Side-chain changes in a minibinder against a Planctomycetia shikimate kinase

The site on this shikimate kinase posed a problem of mixed chemistry. Its largely helical surface offered an exposed phenylalanine among leucines, alanines and a proline, bordered by glutamates and arginines. A binder, here a 66-residue minibinder, had to cover the nonpolar patch while accommodating charges of both signs. All structures and binding effects described here came from computation, and none was measured.

Target sequence: MTGGATARPNVIVLVGYRGTGKSTVGRLLAERLGWRFFDTDDHVEAAAGKSIRDIFATDGELAFRERESEALTELCQRGTCVIATGGGAVLREANRELLKSSGFVVWLTATPETVLARLQSDPTTGARRPNLTAVGGEEEVRALIAFRAPLYRATANCAVATDALSPETLTDAILSARAESQSARAS

Starting binder sequence: MDEELRRLVRRLARKYGSDDEEVFNHFLSIFAKYLRFNGGKLTPETRELFDASIKLYIEDLNRRRQ

In the starting model, the binder's second and third helices closed around target F147. Each mutant was built on and compared with the reference, meaning the best design up to that point. Mutations always refer to the binder.

Mutant 1. R36A removed a helix 2 arginine that formed a salt bridge with target E139. The mutation was predicted to weaken binding greatly. No reliable pose emerged, so the cause could only be inferred: alanine offered neither positive charge nor a long side chain beside an acidic part of the target. The starting design remained the reference.

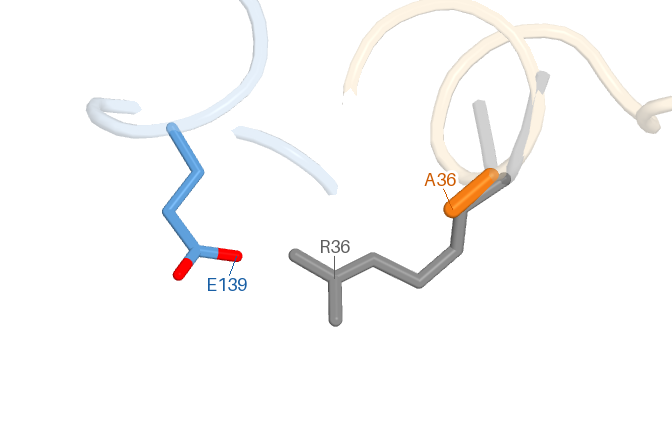
R36A near target E139, with the mutant laid onto the earlier pose; in close-ups the old side chain is gray, the new one orange and target residues blue. Dashes in these pictures mark polar contacts in a single prediction; the text counts only contacts that most of the models share.

Mutant 2. A52I enlarged a helix 3 alanine that only grazed target R96 and L151. The predictions made this a far worse binder, and it was dropped. The model could not place it with confidence. A branched side chain may have been too bulky for the space where alanine sat.

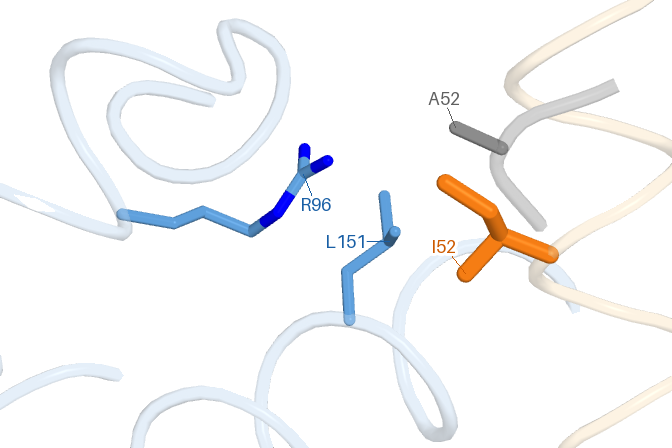
A52I with target R96 and L151.

Mutant 3. F37I replaced a helix 2 ring that lay against target E139 and E140. When it was modeled, the complex was essentially unaffected, and F37 was retained. Isoleucine kept the contact with E140 and lost the one with E139, suggesting that this edge did not require an aromatic residue.

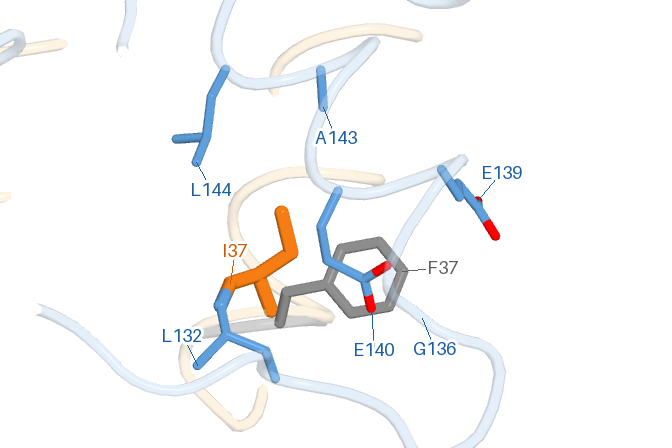
F37I with target E139, E140 and nearby residues including A143 and L144.

Mutant 4. I30R put a charge in place of a helix 2 isoleucine resting on target A146 and F147. Predicted binding declined sharply, and the reference stood. There was no dependable pose to inspect, but arginine was probably a poor match for two nonpolar side chains that could not compensate its charge.

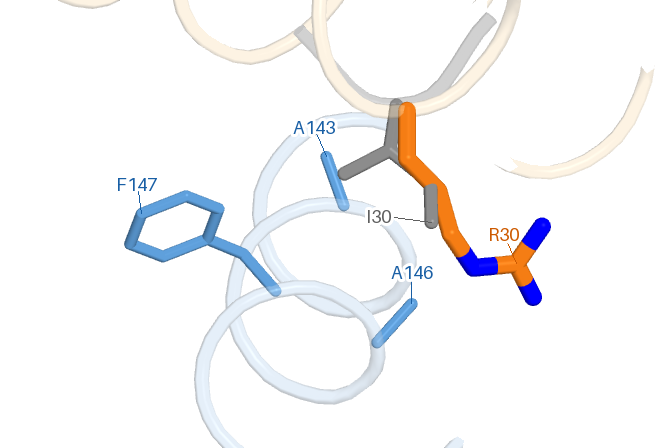
I30R with target A143, A146 and F147.

Mutant 5. E45G removed a helix 3 glutamate that brushed target L62. The modeled binder was on par with the reference and did not replace it. Glycine made no persistent contact with the target, so the glutamate had apparently contributed little in this design.

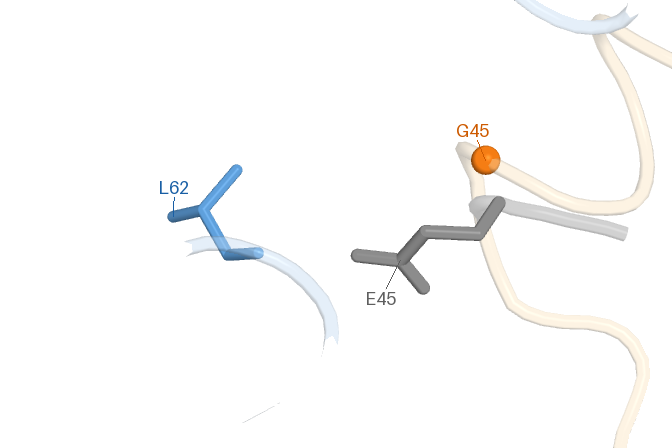
E45G with target L62.

Mutant 6. R36K/L49E changed both the arginine paired with target E139 and a helix 3 leucine packed against target L91 and F147. This mutant was predicted to bind far better and became the reference. K36 hardly reached E139, showing that the original salt bridge was dispensable in this combination, although the positive charge remained. E49 still lay against L91 and F147, plausibly through its methylene groups, with the carboxylate toward solvent. The contacts did not explain the gain, and neither mutation was tested alone.

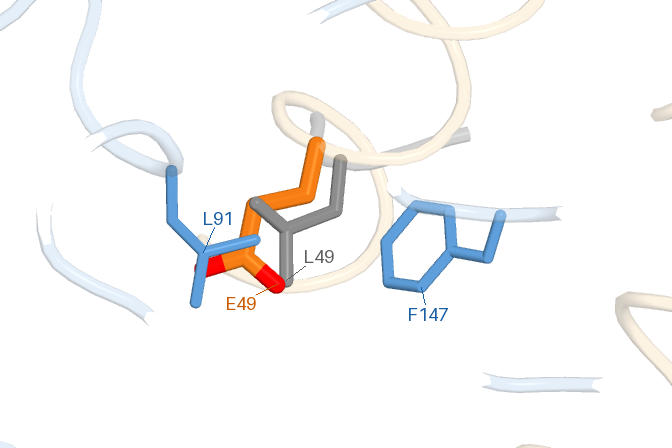
L49E with target L91 and F147.

Mutant 7. K33P replaced a helix 2 lysine that packed against target A143. It weakened predicted binding and was set aside. P33 touched both E139 and A143, and binder I30 also gained contact with A143. The extra contacts probably failed to offset the cost of proline, which lacks a backbone hydrogen-bond donor and strains a helix, or the loss of a positive charge near the target's glutamates.

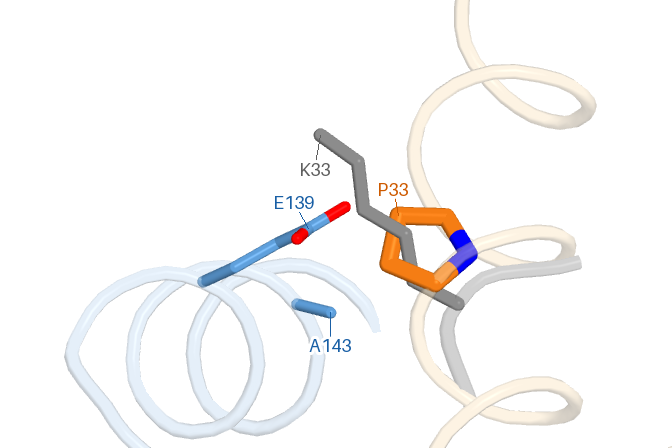
K33P with target E139 and A143.

Mutant 8. S53V/L56F altered two helix 3 residues. S53 had packed on target F147 and hydrogen-bonded to its backbone, while L56 had covered target P150, L151 and A154. The pair was probably neutral in the predictions and was not adopted. V53 gave up the hydrogen bond but touched F147, P150 and L151, and F56 kept the leucine's partners. Added nonpolar contact may have balanced the lost bond, though this mutant could not separate the two effects.

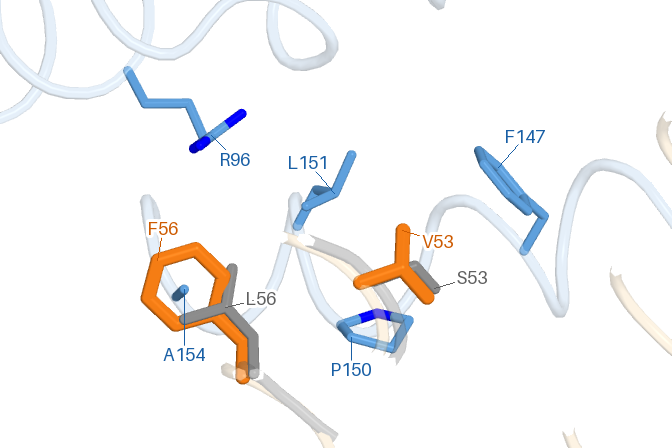
S53V/L56F with target R96, F147, P150, L151 and A154.

Mutant 9. I30F/Y34F changed two helix 2 residues, the isoleucine on target A146 and F147 and the tyrosine on target L144 and F147. When the pair was modeled, the complex was strongly destabilized, leaving the reference unchanged. No convincing pose was found. A ring at position 30 may have crowded F147, or the tyrosine hydroxyl may have mattered, and the blame could not be divided.

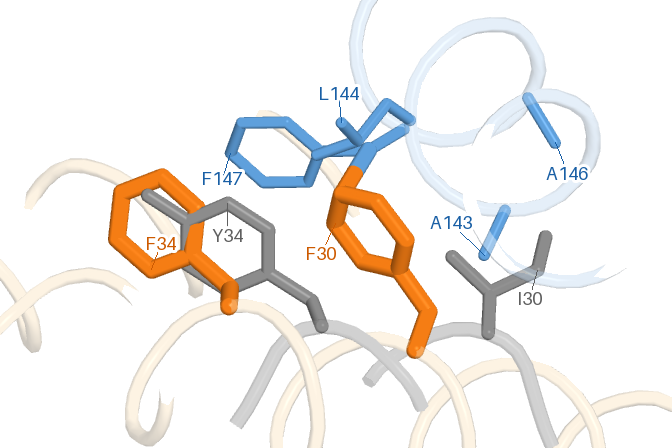
I30F/Y34F with target A143, L144, A146 and F147.

Mutant 10. F31L/L56E replaced a helix 2 ring touching target F147 and the leucine over target P150, L151 and A154. Predicted binding fell steeply, and neither mutation was kept. L31 had no lasting target contact, and E56 held P150 and A154 but lost L151. Both changes thinned the nonpolar cover, and one placed a charge on it, so either could have caused the decline.

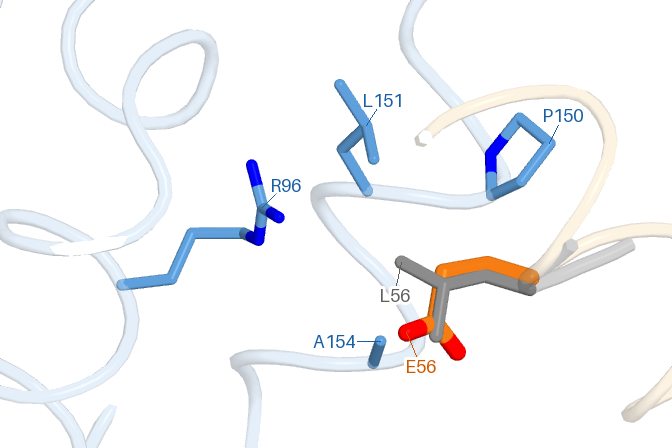
L56E with target R96, P150, L151 and A154.

Mutant 11. S53V alone replaced the serine that packed on target F147 and bonded to its backbone. The modeled binder was about level with the reference, so serine stayed. V53 touched F147 and L151, while binder L56 lost contact with P150. The hydrogen bond therefore seemed exchangeable for nonpolar packing, with no net benefit.

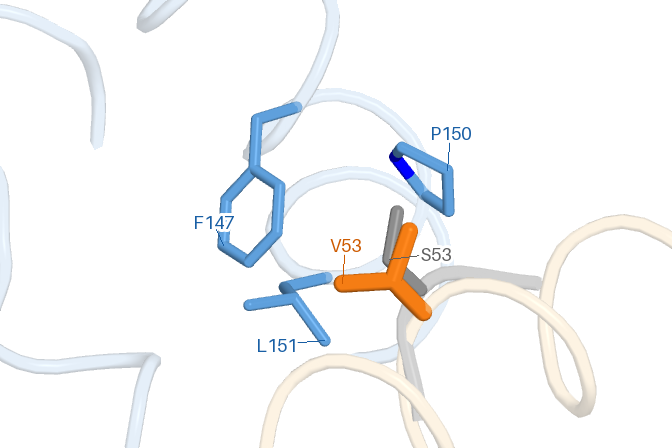
S53V with target F147, P150 and L151.

Mutant 12. L56F alone enlarged the leucine over target P150, L151 and A154. The mutant was predicted to bind better and became the new reference. Phenylalanine had the same three partners, and its broad face probably covered them more fully. No such gain had appeared alongside S53V, perhaps because V53 and F56 competed for room over P150 and L151.

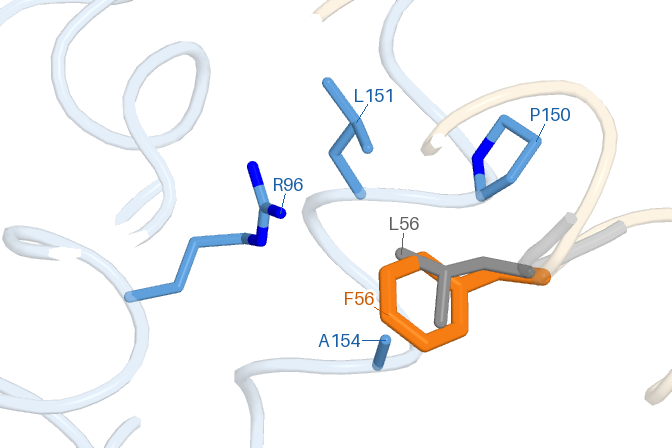
L56F with target R96, P150, L151 and A154.

Mutant 13. N38L/E45Y changed a loop asparagine that lightly touched target N131 and L144, along with the glutamate that by then packed on target L62. The pair greatly weakened predicted binding and was discarded. L38 merely skimmed target E61, and Y45 stayed on L62. The contacts offered little explanation. Asparagine may have supported the loop's shape, but position 45, though tolerant of glycine, might not have accommodated a large ring.

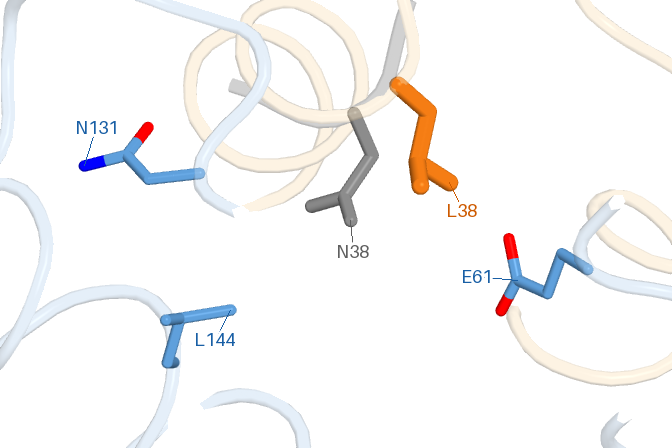
N38L with target E61, N131 and L144.

Mutant 14. I30L exchanged the isoleucine on target A146 and F147 for its isomer. The predictions indicated a worse binder, and I30 was retained. Leucine kept both partners and added A143, so the loss did not come from missing contacts. Together with the earlier changes here, this suggested that isoleucine's particular shape mattered as well as its nonpolar character.

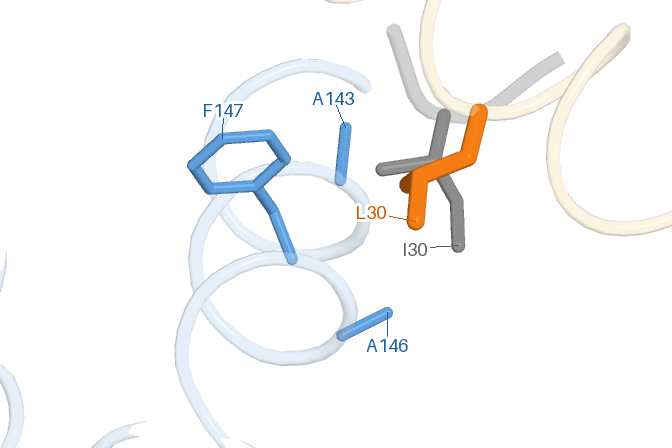
I30L with target A143, A146 and F147.

Mutant 15. F37Y/F56R changed the ring against target E139 and E140 and the ring over target P150, L151 and A154. The modeled complex was heavily destabilized, and the reference held. The binder adopted a different pose, in which Y37 hydrogen-bonded to target E61 and packed on E61, L62 and R65. R56 touched target A146 and bonded to its backbone, but sat near the like charge of target R153. Losing nonpolar cover at position 56 was a plausible cause, although the added hydroxyl at 37 could also have contributed.

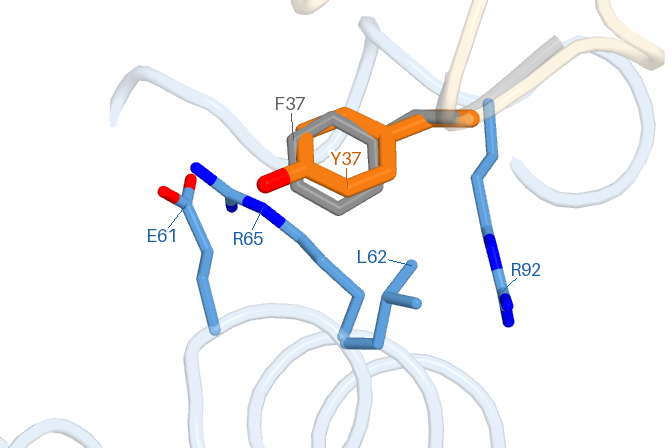
F37Y with target E61, L62, R65 and R92, with the old binder laid onto the new pose.

Mutant 16. A52M/S53A changed the alanine just reaching target R96 and L151 and the serine bonded to the backbone of target F147. Predicted binding dropped markedly, and the pair was not carried forward. The model gave no trustworthy pose. Methionine may have crowded position 52, as suspected for isoleucine, while A53 would have lost the hydrogen bond without supplying valine's extra bulk.

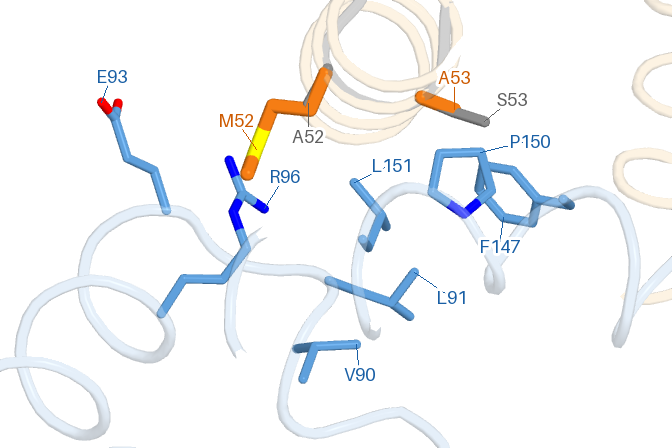
A52M/S53A among target residues including L91, R96, F147 and L151, with the mutant laid onto the earlier pose.

The best design overall was mutant 12, carrying R36K/L49E/L56F. It was predicted to bind far better than the starting design, with a confidently modeled interface.

Final binder sequence: MDEELRRLVRRLARKYGSDDEEVFNHFLSIFAKYLKFNGGKLTPETREEFDASIKFYIEDLNRRRQ

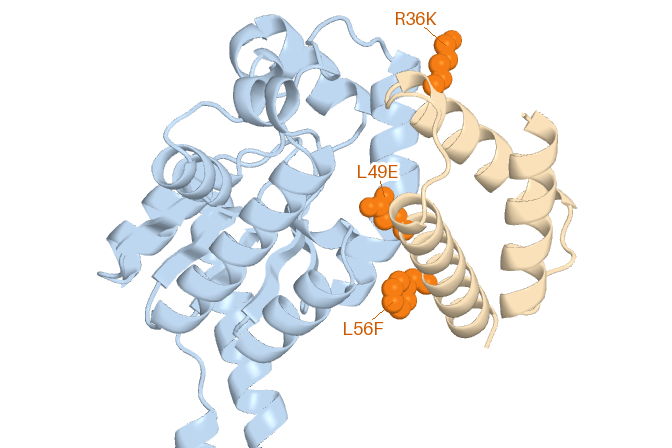
The final complex, with the target pale blue, the binder pale orange and side chains that differ from the start as orange spheres.

The predictions favored a binder that enclosed target F147 with I30, F31, Y34, E49, F50 and S53, and covered target P150 and its neighbors with F56 and Y57. Isoleucine was preferred at 30 and phenylalanine at 56. Position 52 did best as alanine, 53 accepted serine or valine beside L56, and 37 accepted phenylalanine or isoleucine. At the rim, the predictions favored K36 together with E49, and lysine over proline at 33. Binder D60 formed a salt bridge with target R153, while binder R64 remained close to that same positive charge, and neither was varied. The changes to avoid were bulk at 52, alanine at 36, proline at 33 and charge at 30 or 56, with the evidence against charge at 56 coming only from double mutants.